Designing a minibinder against a Prochlorococcus protein

The target is a putative purine phosphoribosyltransferase related protein from Prochlorococcus.

Target sequence: MNKLSWIEFDECINSIHNQCKNKKFEGVYGFPRGGLCLAVALSHSLELPLLEEPKNNSLIIDDIYDTGYTLEKIKHIKGSETHVWVSKKKPTWWNSYRYIEDNEWIIFPWESVNAANKDRDLFYKSR

Starting binder: MTPEQRAAVEVLIDYILLRAGKPRKGAKISEEELTEERADRGAEGFDEALRENPDEAEELIRSML

Modelled complex:
Amino acid sequence: MNKLSWIEFDECINSIHNQCKNKKFEGVYGFPRGGLCLAVALSHSLELPLLEEPKNNSLIIDDIYDTGYTLEKIKHIKGSETHVWVSKKKPTWWNSYRYIEDNEWIIFPWESVNAANKDRDLFYKSR
Amino acid sequence: MTPEQRAAVEVLIDYILLRAGKPRKGAKISEEELTEERADRGAEGFDEALRENPDEAEELIRSML
């Protein structure tokens, strides 16, 4: 398992902020749970409203792109940009701070190690 | 949502805002008390709040901003 640090969280937020600070978004949306954590920080740093749903001309945030089930649903929202902290697939239409090819289980800094281990165990049992 | 889960959400969100460069208005917890250890202790309660009461937890988070 690979636990990401709060220092890297800061670096990720800084990277997205610098890419987006000169663009005109109407707000930031973050997919719960982890995308919401990142979106809270970005809403504050970019001084944009935290949106309740993805919409046109919004900055769309998630913690990870893996299968794409969540993010592919909002791919075509006009004027939006999509940024994730970690991508398990080579980025194409979305932006990622880190690209991690291996199948190592990622633990984000807001996550409990105990809860993440349970989620990992349930995931492997269900495959 | 339990009072413990609510407190865990508030601690973790306040910690995220502190790292983003500004504590939120009306925060009940001082910047000196918002440590990585304190946020880590609350992580389980934060996870529980979002799994067990996702709508209520999201509403709380949005109300803090």
């Amino acid at each position: 398992m690979n636990k990401l640090s709060w220092i890297e969280f800061d670096e990720c937020i800084n990277s997205i902020h610098n890419q987006c600070k000169n663009k005109k978004f109407e707000g930031v949306y973050g997919f719960p749970r982890g995308g919401l954590c990142l979106a809270v920080a970005l809403s504050h740093s970019l001084e944009l409203p935290l949106l309740e749903e993805p919409k046109n001309n919004s900055l769309i945030i998630d913690d990870i792109y893996d299968t794409g089930y969540t993010l592919e649903k909002i791919k075509h929202i006009k004027g939006s940009e999509t940024h994730v902290w970690v991508s398990k697939k080579k980025p194409t239409w979305w932006n990622s701070y880190r690209y991690i090819e291996d199948n190592e289980w990622i633990i984000f800094p807001w996550e409990s190690v105990n809860a993440a281990n349970k989620d990992r165990d349930l995931f492997y049992k269900s495959r | 949502m339990t009072p413990e889960q609510r407190a865990a959400v508030e601690v973790l969100i306040d910690y995220i805002l502190l790292r983003a460069g500004k504590p939120r208005k009306g925060a009940k917890i001082s910047e000196e008390e918002l440590t990585e250890e304190r946020a880590d202790r609350g992580a389980e309660g934060f996870d529980e709040a979002l799994r067990e009461n996702p709508d209520e937890a999201e509403e709380l988070i949005r109300s803090m901003l």

All structures and changes in binding described here are computed, not measured.

Q: With the starting binder as the reference, what does E44→H + L65→I do?

A: It is predicted to be neutral, so the reference stays. Either residue at binder position 44 only grazes target S112. I65 keeps leucine's hydrophobic contact with target V40 but loses target L50, apparently at little cost.

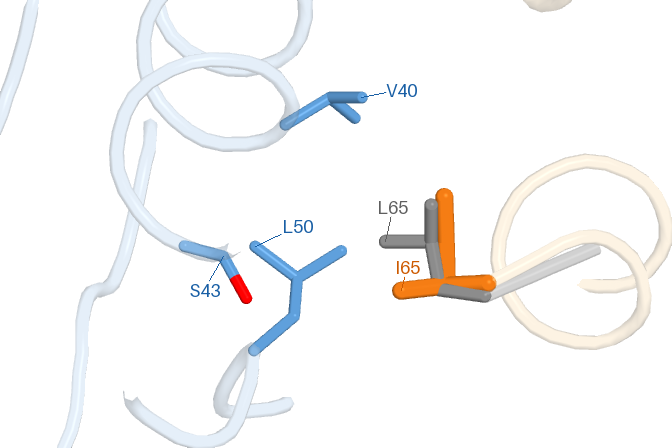
L65→I near target V40, S43 and L50, with the old side chain gray, the new one orange and target residues blue. Dashes in these pictures mark polar contacts in a single prediction; only those that persist from model to model count as bonds in the text.

Q: How does D40→P + A43→L fare?

A: Predicted affinity falls, and both are dropped. L43 gives up alanine's packing on target S112 and only brushes target W110, while binder F46 loses W110. Proline may distort the second helix, but neither mutation is tested alone.

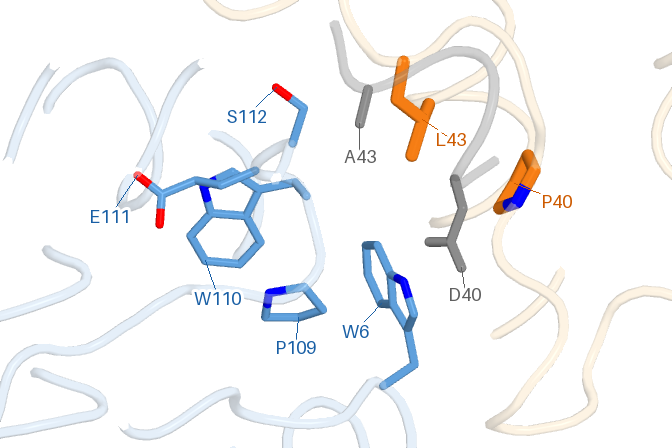
D40→P + A43→L near target W6, P109, W110 and S112.

Q: What follows from V11→F + D47→N?

A: The pair is expected to hurt and is discarded. D47 forms a salt bridge with target R33 and hydrogen-bonds to the target's S112 backbone; N47 instead bonds to its W110 backbone. Binder position 11 has no steady target contact either way, leaving the cause unclear.

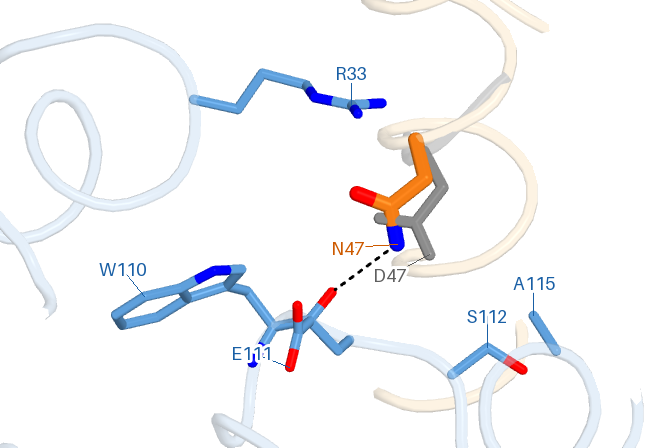
D47→N near target R33, W110 and S112.

Q: What about L12→F + D47→Y?

A: This is predicted to diminish binding, so the reference stands. F12 adds target C37 to leucine's contacts, and Y47 trades the salt bridge for packing on target R33 and W110. However, binder I16 and F46 lose contacts, suggesting that the rings crowd their neighbors.

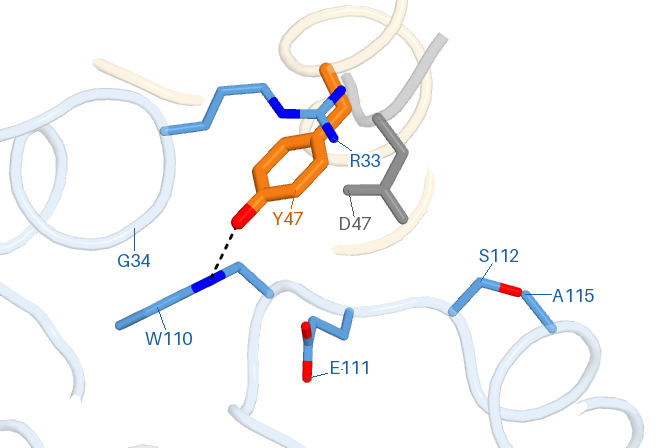
D47→Y near target R33, W110 and S112.

Q: What is the effect of L12→E + R19→N + A20→V?

A: The trio is predicted to be strongly deleterious and is rejected. No reliable binding mode emerges. In the reference, L12 lies against target W6 and W110, R19 grips target W6 and D10, and A20 meets target A41. Burying a charge among tryptophans and removing a salt bridge are both plausible costs.

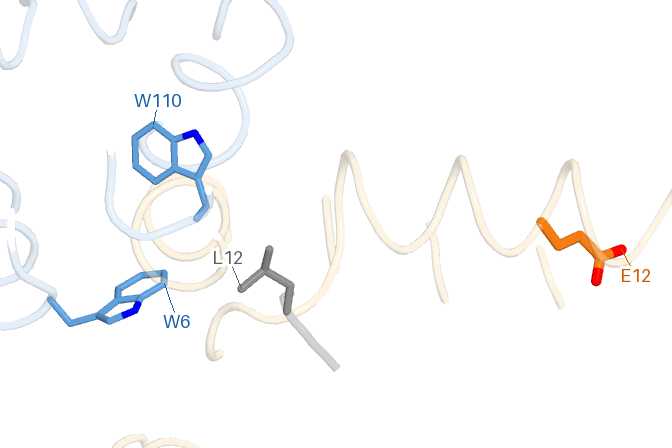
L12→E overlaid on the reference pose, near target W6 and W110.

Q: How does the complex respond to R19→Q + K22→F + I61→K?

A: Predicted affinity falls sharply, and none is kept. The binder cannot be placed with confidence. Glutamine lacks R19's charge for target D10, phenylalanine replaces the lysine resting on target H44, and I61's hydrophobic contact with target L36 passes to a charged residue. Any could contribute.

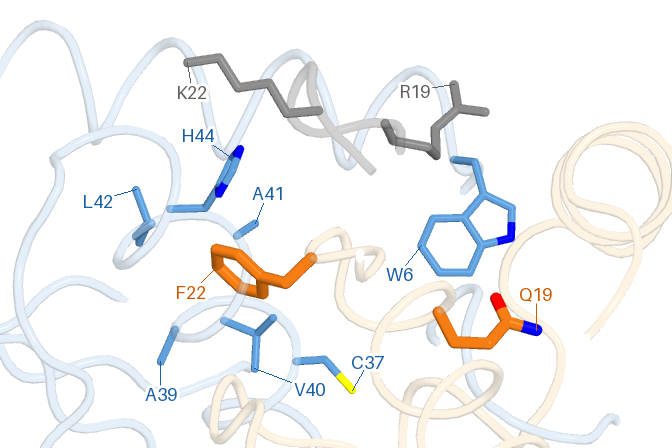
R19→Q + K22→F overlaid on the reference pose, near target W6, A41 and H44.

Q: What does L18→K + D47→N do?

A: It is predicted to boost binding and becomes the reference. N47 gives up the salt bridge but packs against target R33 and hydrogen-bonds to the target's W110 backbone. Binder position 18 makes no lasting target contact. Since D47→N fared differently alongside V11→F, the accompanying mutation evidently matters, though the contacts do not show why.

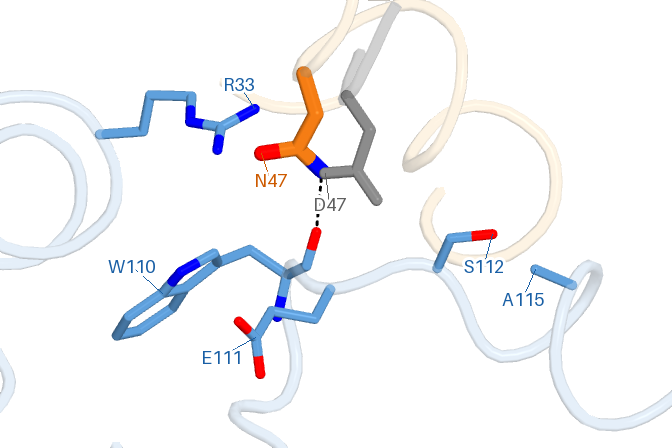
D47→N near target R33, W110 and A115.

Q: What happens with E36→R + N47→Y?

A: The pair is predicted to destabilize the complex greatly and is dropped. R36 still touches target W6, but Y47 loses asparagine's bond to the target's W110 backbone. The binder shifts, and its I16 leaves target V40. Both tyrosine trials suggest that a ring fits poorly here, though neither isolates it.

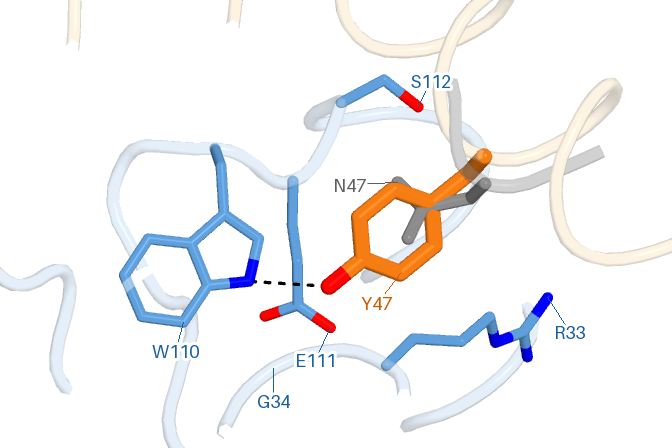
N47→Y near target R33, W110 and S112.

Q: How does L17→H + I61→Y compare?

A: It is expected to hurt badly, so the reference is unchanged. L17 sits on target V40 and H44, while I61 lightly touches target L36, V40 and L50. The variant has no dependable pose, perhaps because polar rings suit this largely aliphatic patch poorly.

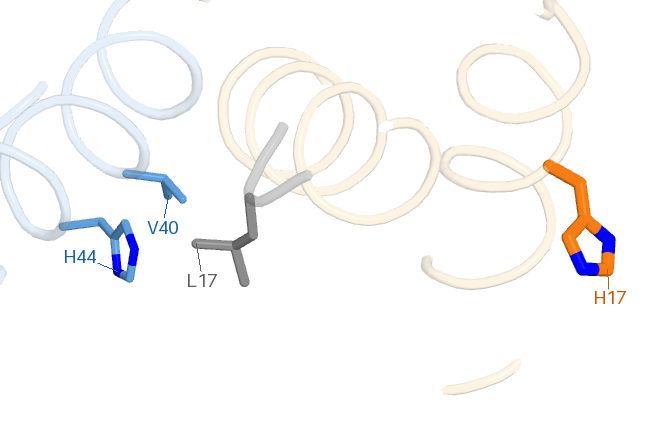
L17→H overlaid on the reference pose, near target V40 and H44.

Q: What comes of P23→R + I29→V?

A: The pair is predicted to be beneficial and is carried forward. Neither binder loop position steadily contacts the target, before or after. Binder A20 gains a backbone hydrogen bond to target H44 as binder L17 loses that neighbor, so any benefit is probably indirect.

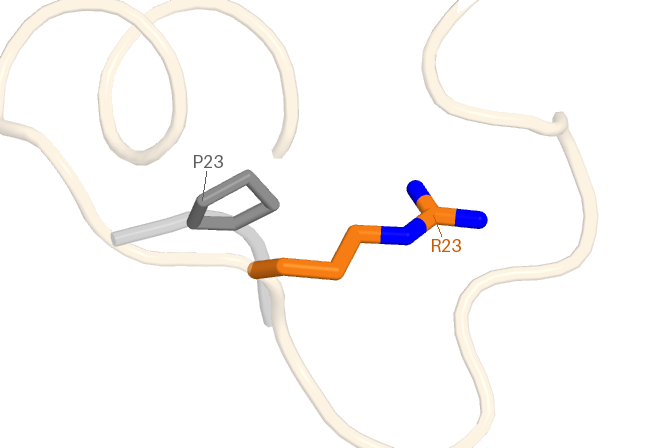
P23→R, with no target residue close enough to draw.

Q: And L17→N + I61→R?

A: Predicted affinity falls steeply, and both are discarded. L17 covers target V40 and I61 meets target L36; with the replacements, no convincing pose is found. As in earlier trials at these positions, polar groups probably cannot replace the hydrophobic packing.

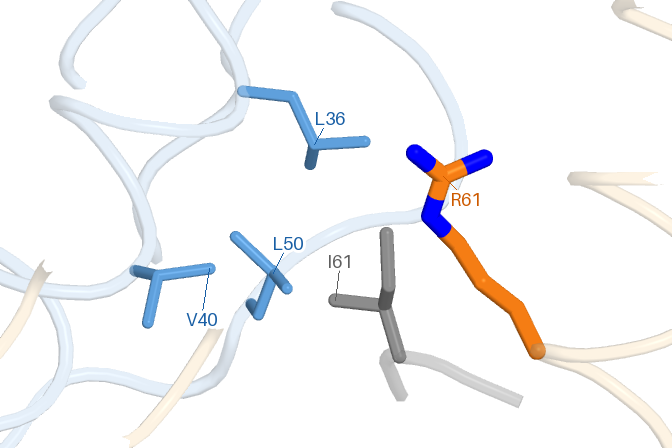
I61→R overlaid on the reference pose, near target L36, V40 and L50.

Q: What does A43→R + N47→Q bring?

A: It is predicted to destabilize the complex and is not adopted. R43 adds hydrogen bonds to the target backbone at P109 and E111, but brings positive charge near target K3. The longer Q47 leaves target R33 and W110 for E111, S112 and A115. Repulsion and lost contacts may outweigh the new bonds.

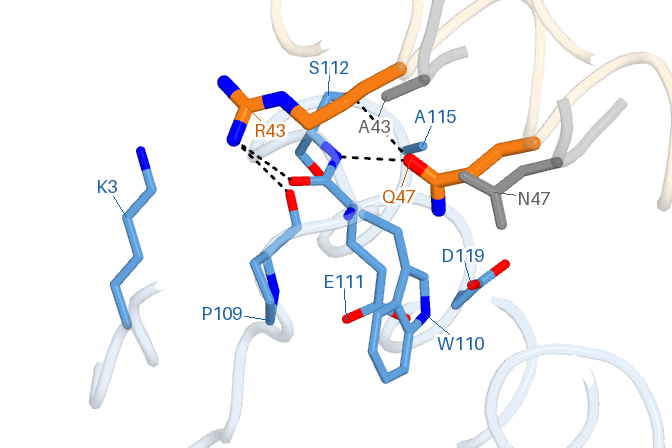
A43→R + N47→Q near target K3, P109, W110 and E111.

Q: How does D40→E + A43→V + E59→R fare?

A: Predicted affinity rises, making this the reference. Where alanine packs only on target S112, V43 also reaches target W110 and E111. E40 skims target K3 and P109, and binder position 59 remains without a steady contact. Compact valine plausibly fills space that suits leucine and arginine less well, but its contribution is not isolated.

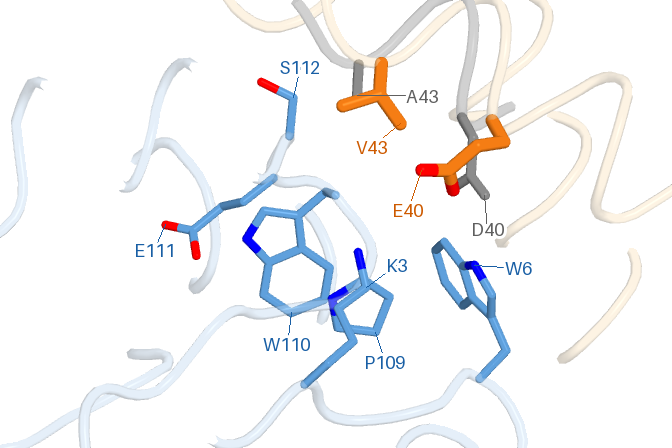
D40→E + A43→V near target K3, W110, E111 and S112.

Q: What results from Y15→K + R19→V?

A: The pair is predicted to diminish binding severely and is rejected. The binder's position becomes uncertain. Both original residues pack on target W6, and R19 also bonds to its backbone and pairs with target D10. Valine's side chain can make neither polar interaction, and lysine lacks tyrosine's flat face.

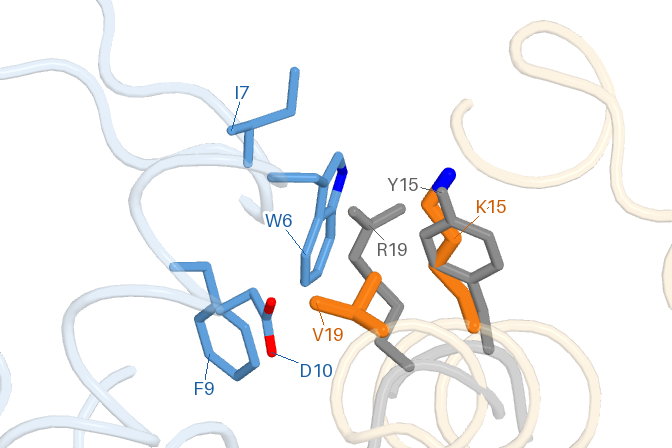
Y15→K + R19→V near target W6, F9 and D10.

Q: What is the effect of Y15→R + L65→Q?

A: It is predicted to be highly deleterious, so the reference holds. R15 keeps tyrosine's contact with target W6 and adds a salt bridge to target D10. Q65 trades target V40 for a hydrogen bond to target S43. But the binder moves, its I13 and I16 lose V40, and its R19 stops packing on W6. The polar gains apparently cannot repay that packing.

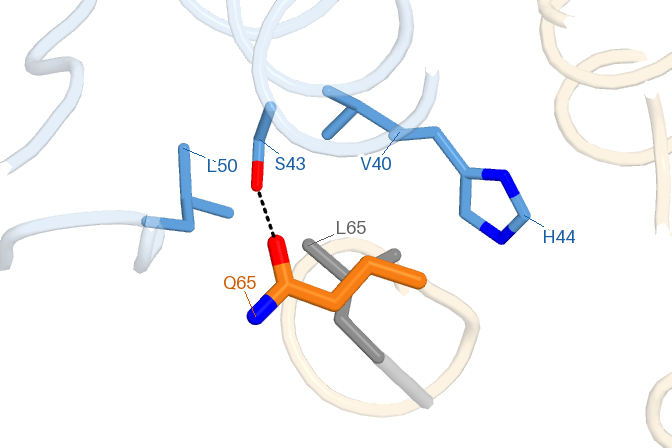
L65→Q near target V40, S43 and L50.

Q: What does I13→T + I16→H do?

A: It is expected to hurt greatly, and neither is kept. No trustworthy pose remains. I13 rests on target V40, and I16 nestles among target W6, F9, C37, V40 and A41. More polar replacements likely disrupt this hydrophobic center.

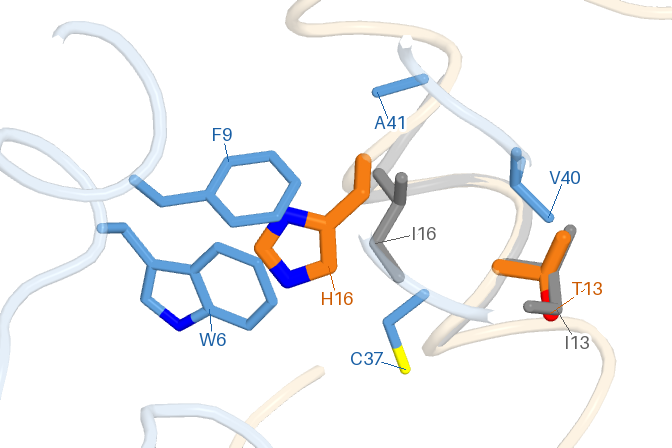
I13→T + I16→H overlaid on the reference pose, near target W6, F9, C37, V40 and A41.

The best design overall carries L18→K + P23→R + I29→V + D40→E + A43→V + D47→N + E59→R. It has a confidently modelled interface and is predicted to bind far better than the start.

Final binder: MTPEQRAAVEVLIDYILKRAGKRRKGAKVSEEELTEERAERGVEGFNEALRENPDEAERLIRSML

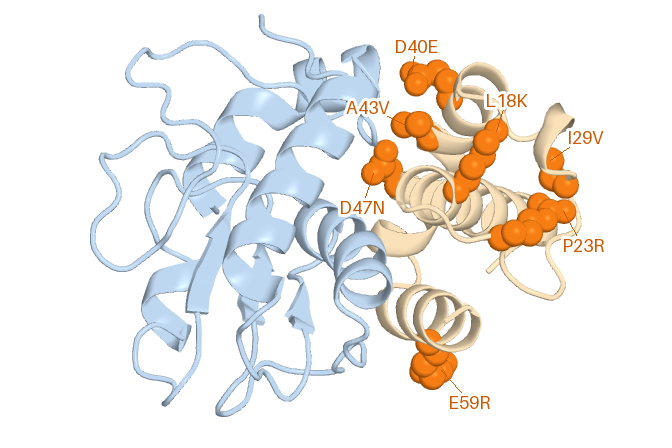
The final complex, with the target pale blue, the binder pale orange and side chains that differ from the start as orange spheres.

The predictions favor preserving the binder's first helix face: aliphatic L12, I13, I16 and L17 and small A20 against the target patch around W6, V40 and A41, with aromatic Y15 on target W6 and R19 pairing with target D10. They also favor nonpolar binder residues at 61 and 65, near target L36, V40 and L50. On the second helix, they lean toward compact V43 against target W110 to S112, and a short polar N47 between target R33 and W110.

They disfavor polar or charged replacements in the hydrophobic patch, losing binder R19, and bulky side chains at binder positions 43 and 47. Because every trial combines mutations, these preferences remain inferences.